Interviewer: What surface does this minibinder cover on its target, a thioredoxin family protein from Mycoplasmoides?

Designer: A largely nonpolar patch where a helix runs beside a loop, with charged side chains at its rim.

Interviewer: The target's sequence is: MSGFKLIKLSELEKILDDTSQPLDKPLVVLFKWEKCGVCTVNVPIIEKLLSSPEVIGTTYNYWIDVDKEDIWEEDQNNPRWQITVAPTYHVYDKNRKLVFEHRAFLSLEILKDVIQKQI

The 69-residue binder starts as: NMLEWILERLRSKGDPTIDRAADLLEERYEEDPEAVAPFMDAFEYVLRFGSDAAVREVVDLFLEKFESQ

Computed backbone of the complex, before any changes:
Amino acid sequence: MSGFKLIKLSELEKILDDTSQPLDKPLVVLFKWEKCGVCTVNVPIIEKLLSSPEVIGTTYNYWIDVDKEDIWEEDQNNPRWQITVAPTYHVYDKNRKLVFEHRAFLSLEILKDVIQKQI
Amino acid sequence: NMLEWILERLRSKGDPTIDRAADLLEERYEEDPEAVAPFMDAFEYVLRFGSDAAVREVVDLFLEKFESQ
Repeated sequence: MSGFKLIKLSELEKILDDTSQPLDKPLVVLFKWEKCGVCTVNVPIIEKLLSSPEVIGTTYNYWIDVDKEDIWEEDQNNPRWQITVAPTYHVYDKNRKLVFEHRAFLSLEILKDVIQKQI
Repeated sequence: NMLEWILERLRSKGDPTIDRAADLLEERYEEDPEAVAPFMDAFEYVLRFGSDAAVREVVDLFLEKFESQ
């Protein structure tokens, strides 16, 4: 399974807040809602990268539903997570540090380069 | 007119594959604008702010989804 897995924000926070050991793979986290127009085009493109021989199995790939988690910045509801646009992509390294953030359409070539530097 | 803006920008790239996508987008938009609406959004974004590589990624996906219909 090479696509993004939906998780709850609380599960992402547990992953990021547990610093007892390094992760065995980087995280790619997508913030979006189900019918985001740009996401409808961008996510399939990114998922082709995530399923490619060069990348498959090298990252954990999760998505967070920004509407359900109520983390749009304009609503001012969460001091930790403030999402301004969908899609928004984060990459966290094996030490759980945010090493890449991109707002709106992300090129698969950019993401590939980022992932390869983290593995 | 957003369609005309997108088509002009795509056709200005001088790439036959992108030209093919522009022609197909024009045809499918005239048939059913709602069916291509996500691509209208994506093309607008990458043509304004994206790289040529990002434009080609959207073009390639568009052709994949619509060319065989």

How do they meet?

Designer: Binder helices 3 and 4 lie across the target's helical Val41 and Ile45 and its loop residues Ala104, Phe105 and Ser107. All the structures and changes in binding described here come from computation, and none from measurement. Each variant is compared with the best design so far, the template.

Interviewer: Take A54S, in helix 4, where the alanine rests on target Phe105.

Designer: That variant is expected to be a weaker binder. The serine only grazes target Ser107, and binder Glu57 loses its hydrogen bond to that residue, which may explain the cost.

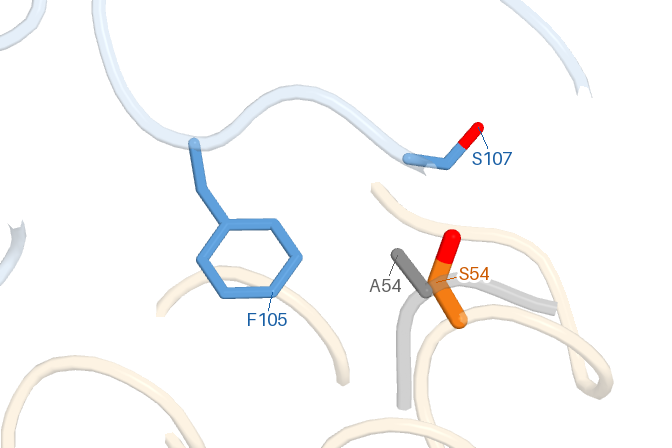
A54S near target Phe105 and Ser107, with the old side chain gray, the new one orange and target residues blue. Throughout, dashed lines are the polar contacts of just the one model drawn; the description keeps to bonds found in a majority of the models.

Interviewer: What about L3F? That helix 1 leucine has no lasting contact with the target.

Designer: Predicted binding is about the same. The phenylalanine also stays out of the interface, so the starting design remains the template.

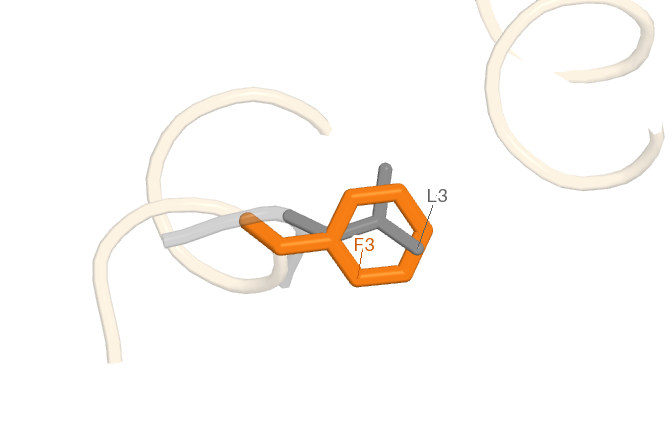
L3F, with no target residue close enough to draw.

Interviewer: Now M2I with L61Y. Met2, in helix 1, is off the interface, while Leu61, in helix 4, lies against target Val41 and Ile45.

Designer: This is expected to be a much stronger binder, and both swaps enter the template. Ile2 makes no steady contact. Tyr61 keeps the leucine's partners and adds target Pro44, so its broad ring plausibly covers more of that helix, though this variant cannot separate the swaps.

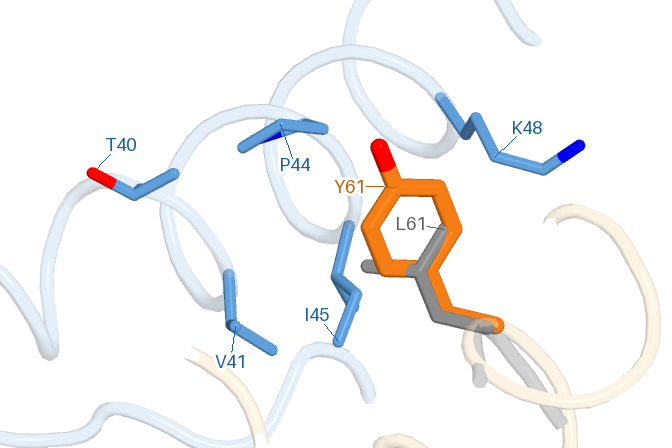
L61Y beside target Thr40, Val41, Pro44, Ile45 and Lys48.

Interviewer: Suppose A54S comes with Y61L, changing the alanine on target Phe105 and the tyrosine on Val41, Pro44 and Ile45.

Designer: A much weaker binder is expected. Ser54 still meets Phe105, but Leu61 falls short of Pro44. The reduced coverage is a likely cause, although either swap could contribute.

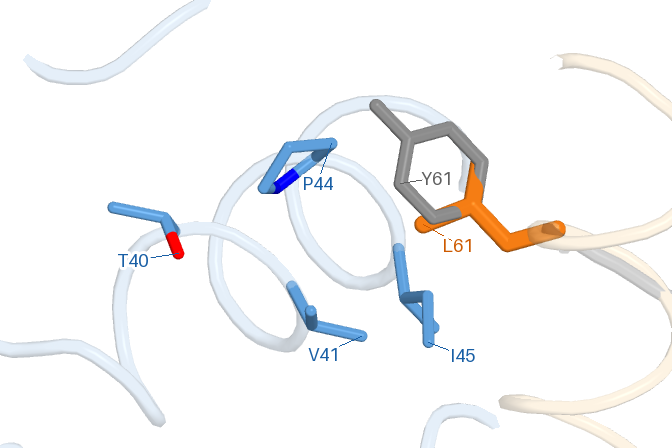
Y61L with target Thr40, Val41, Pro44 and Ile45.

Interviewer: And F39Y with E64F? Phe39, in helix 3, touches target Val41, and Glu64, in helix 4, forms a salt bridge with target Lys48.

Designer: The pair is expected to make a weaker binder. Tyr39 stays on Val41, but binder Tyr61 slips off it, and Phe64 merely brushes Lys48. An uncharged ring cannot replace a salt bridge, which may be part of the penalty.

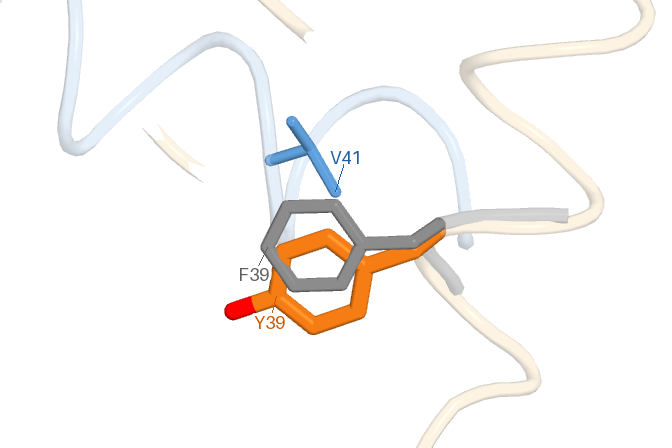
F39Y next to target Val41.

Interviewer: V46M changes a helix 3 valine that sits against target Phe105. What follows?

Designer: The expectation is a far weaker binder. Methionine reaches both Phe105 and Ser107 on the target, yet binder Ala54 loses Phe105 and binder Val58 loses Val41. The longer side chain may wedge helix 4 away from its partners.

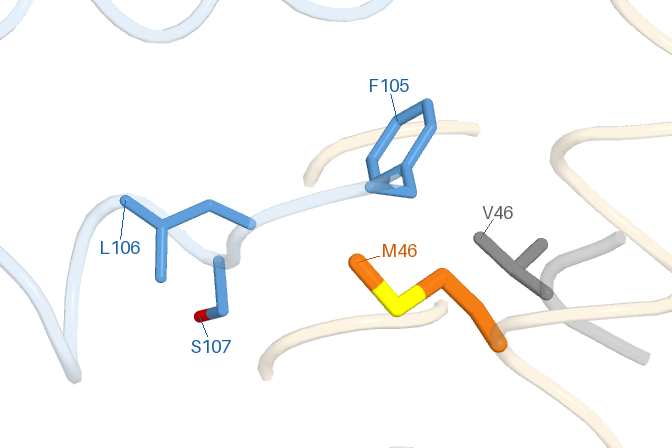
V46M beside target Phe105, Leu106 and Ser107.

Interviewer: How about Y45N, also in helix 3? The tyrosine lies over target Ala104 and Phe105.

Designer: It is expected to be a stronger binder and becomes the template, with M2I and L61Y retained. Asn45 contacts target Val38 and hydrogen-bonds to the backbone of Phe105. Loops often leave backbone groups free to pair, and a short amide seems to suit this one better than a large ring.

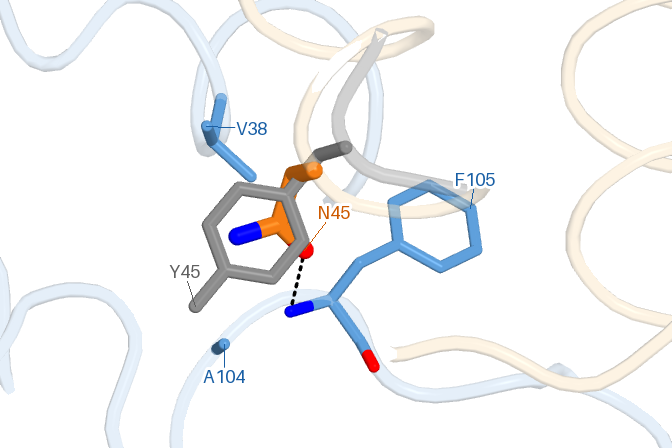
Y45N among target Val38, Ala104 and Phe105.

Interviewer: Consider E57A. This helix 4 glutamate nestles against target Ser107 and Leu108, hydrogen-bonding to the serine and to the leucine's backbone.

Designer: That gives what is expected to be a much weaker binder. The variant cannot be placed reliably on the target, so its contacts are unknown. Alanine's methyl group cannot make those hydrogen bonds, which suggests they help anchor the binder.

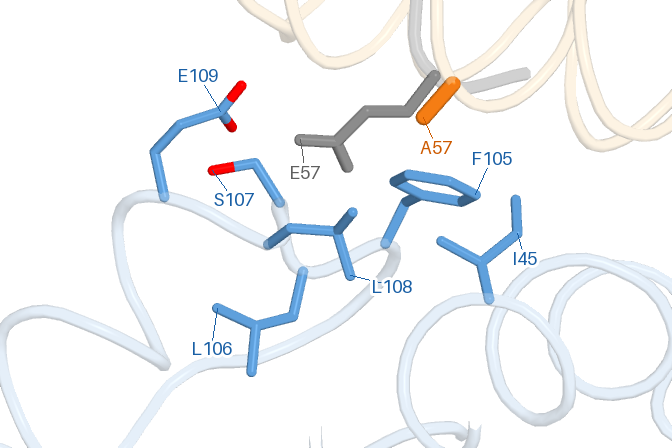
E57A with nearby target residues including Ile45, Ser107 and Leu108.

Interviewer: What does E8D do? Glu8 is in helix 1, without a steady partner on the target.

Designer: Expected binding hardly moves, and the template stays. Asp8 has no partner either. Binder Asn45 loses its contact with target Val38, a shift the swap's own contacts don't explain.

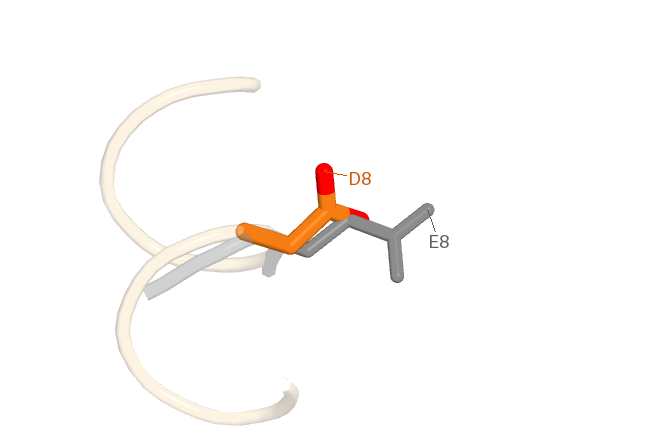
E8D, with no target residue near enough to show.

Interviewer: Then N45F with V58E. Asn45 meets target Val38 and the Phe105 backbone, while Val58, in helix 4, touches target Val41 and Phe105.

Designer: A far weaker binder is expected, with no dependable arrangement on the target. Phenylalanine removes the side-chain hydrogen bond, and glutamate brings a charge into nonpolar surroundings, where shedding water is costly. Either or both could be responsible.

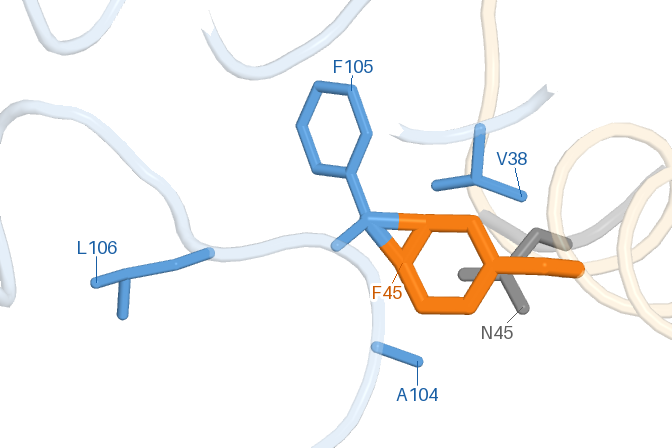
N45F near target Val38, Ala104, Phe105 and Leu106.

Interviewer: And F39L with N45S, replacing the ring on target Val41 and the amide at Val38 and Phe105?

Designer: This variant is expected to bind about as well as the template, which is kept. Leu39 still covers Val41, while Ser45 only skims target Val38, Ala104 and Phe105. Apparently neither the ring nor the hydrogen bond is indispensable, though one swap could be offsetting the other.

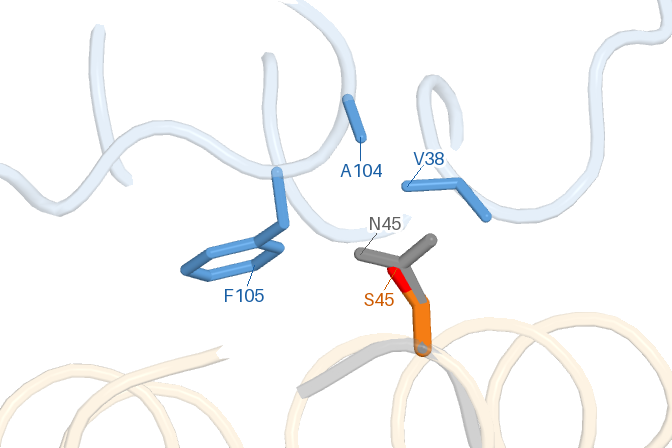
N45S beside target Val38, Ala104 and Phe105.

Interviewer: What of F39D with Y61L? Both old residues touch target Val41, and the tyrosine also covers Pro44 and Ile45.

Designer: Together they are expected to yield a much weaker binder, and its position on the target is uncertain. A charge beside Val41 and a smaller side chain at binder position 61 probably erode the nonpolar interface, in proportions this pair can't reveal.

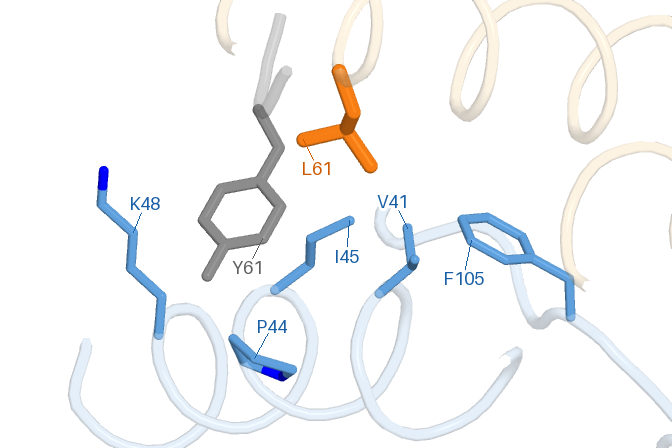
Y61L with target Val41, Pro44, Ile45, Lys48 and Phe105.

Interviewer: How does A54S alone fare on the current template, where the alanine still leans on target Phe105?

Designer: Here it is expected to be neither a stronger nor a weaker binder, and alanine stays. Ser54 holds the Phe105 contact, and binder Glu57 keeps its bond to target Ser107, unlike when this swap is made in the starting design. Serine's cost seems to depend on the surrounding sequence.

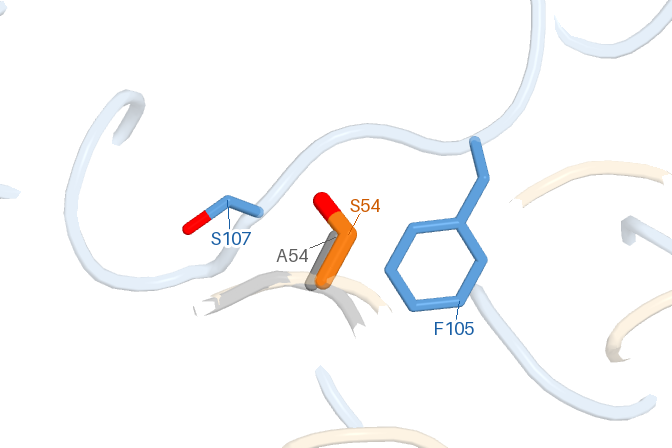
A54S next to target Phe105 and Ser107.

Interviewer: And Y61L alone, replacing the ring that spans target Val41, Pro44 and Ile45?

Designer: It is expected to be a much weaker binder. Leucine keeps Val41 and Ile45 but misses Pro44. Binder Glu57 picks up Ile45, while binder Asp41 and Asn45 part from target Gly37 and Val38, respectively. Since Ile2 is still present, this isolates the value of Tyr61, whose reach may also help seat helix 3.

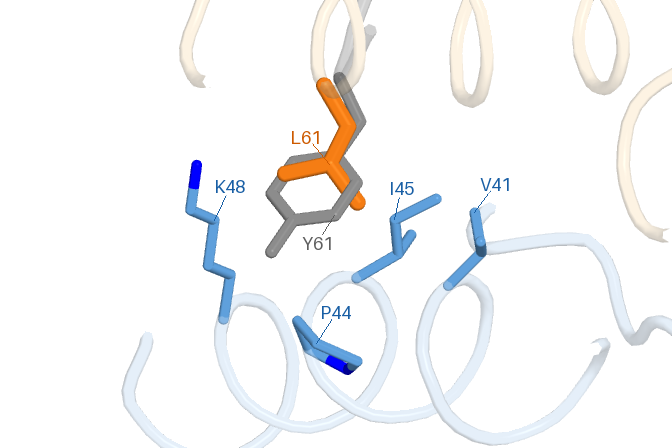
Y61L against target Val41, Pro44, Ile45 and Lys48.

Interviewer: Take A42S with Y61D. Ala42, in helix 3, sits on target Val41, and Tyr61 covers that same stretch from Val41 to Ile45.

Designer: The expected result is a far weaker binder, with no trustworthy placement to read contacts from. Both swaps put polar groups against nonpolar surface. Losing the ring is probably costly in itself, so the serine's share is unclear.

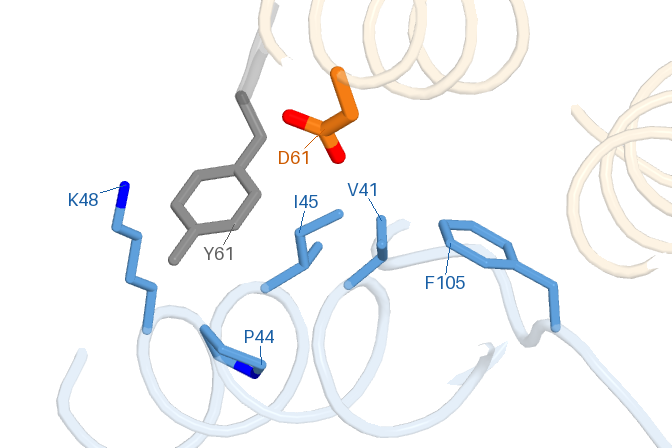
Y61D near target Val41, Pro44, Ile45, Lys48 and Phe105.

Interviewer: What about E8R with K13M? Neither helix 1 residue has a stable target contact.

Designer: No real change in binding is expected, so neither is carried forward. Arg8 and Met13 also stay clear of the target, presumably why the altered charges matter so little.

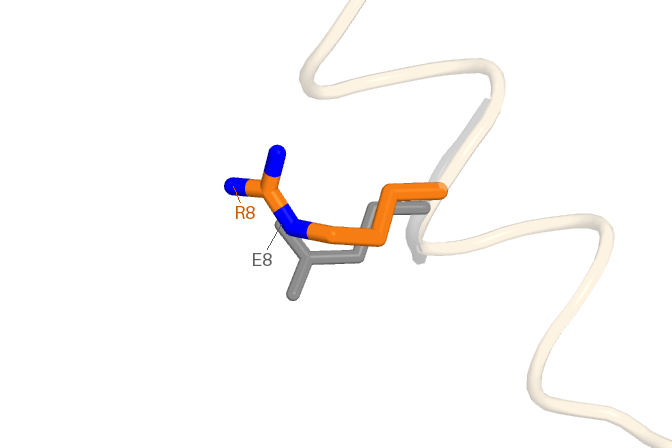
E8R, with no target residue within drawing range.

Interviewer: Now A54K with E57N. The alanine touches target Phe105, and the glutamate hydrogen-bonds to Ser107 and the Leu108 backbone.

Designer: This variant is expected to be a much weaker binder, and how it would sit is unresolved. Lysine may be too bulky for the alanine's space, and asparagine, shorter than glutamate and uncharged, may fail to reach the same partners.

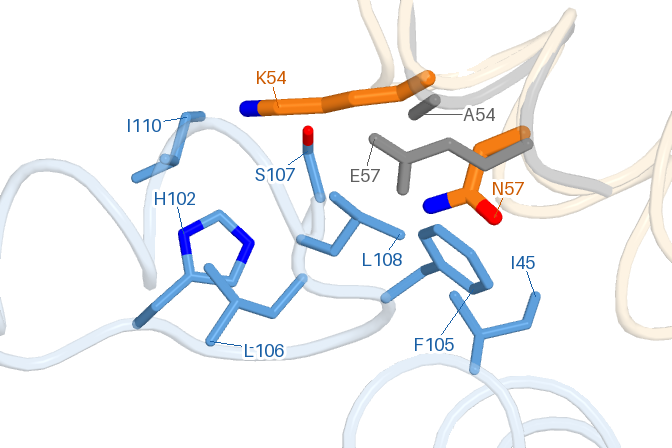
E57N and A54K laid onto the earlier design's pose, near target residues including Phe105, Ser107 and Leu108.

Interviewer: And A53Y with E57Y? Ala53, in helix 4, just grazes target Ser107, while Glu57 bonds to Ser107 and Leu108.

Designer: A far weaker binder is expected here too, again without a reliable fit. The rings may crowd the target loop, and the carboxylate is gone. Because replacing Glu57 alone is already so costly, this says little about position 53.

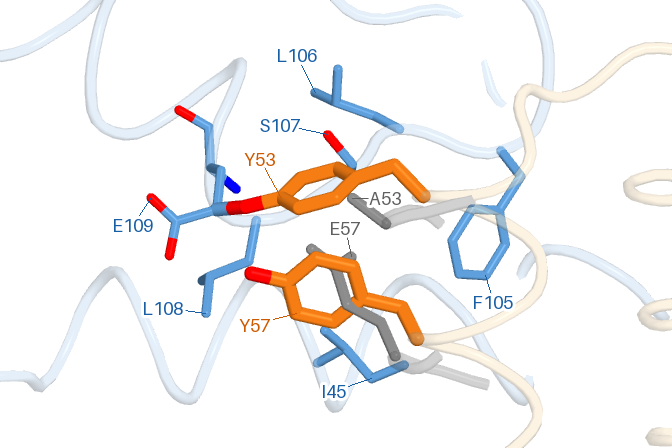
E57Y and A53Y near target residues including Phe105, Ser107, Leu108 and Glu109.

Interviewer: Which design comes out best overall?

Designer: The template carrying M2I, Y45N and L61Y. It is expected to be a much stronger binder than the starting design, and its interface is predicted with confidence.

Its sequence is: NILEWILERLRSKGDPTIDRAADLLEERYEEDPEAVAPFMDAFENVLRFGSDAAVREVVDYFLEKFESQ

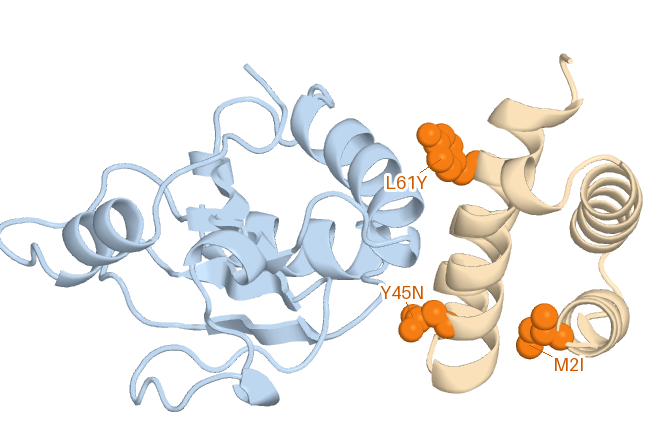
The whole final complex, with the target pale blue, the binder pale orange and the side chains changed by M2I, Y45N and L61Y as orange spheres.

Interviewer: So what does this target want from a binder?

Designer: The predictions most clearly favor tyrosine at binder position 61, spread over target Val41, Pro44 and Ile45, and glutamate at 57, hydrogen-bonded to target Ser107 and the Leu108 backbone. At binder position 45 they prefer a small polar residue to tyrosine, with asparagine reaching the backbone of target Phe105.

Around these, they favor nonpolar binder residues at 39, 42, 46 and 58 to cover target Val41 and Phe105, a small residue at 54, and Glu64 opposite target Lys48, though much of that rests on paired swaps. They argue against lengthening Val46 to methionine, shrinking Tyr61, replacing Glu57, or bringing charged side chains onto the nonpolar patch.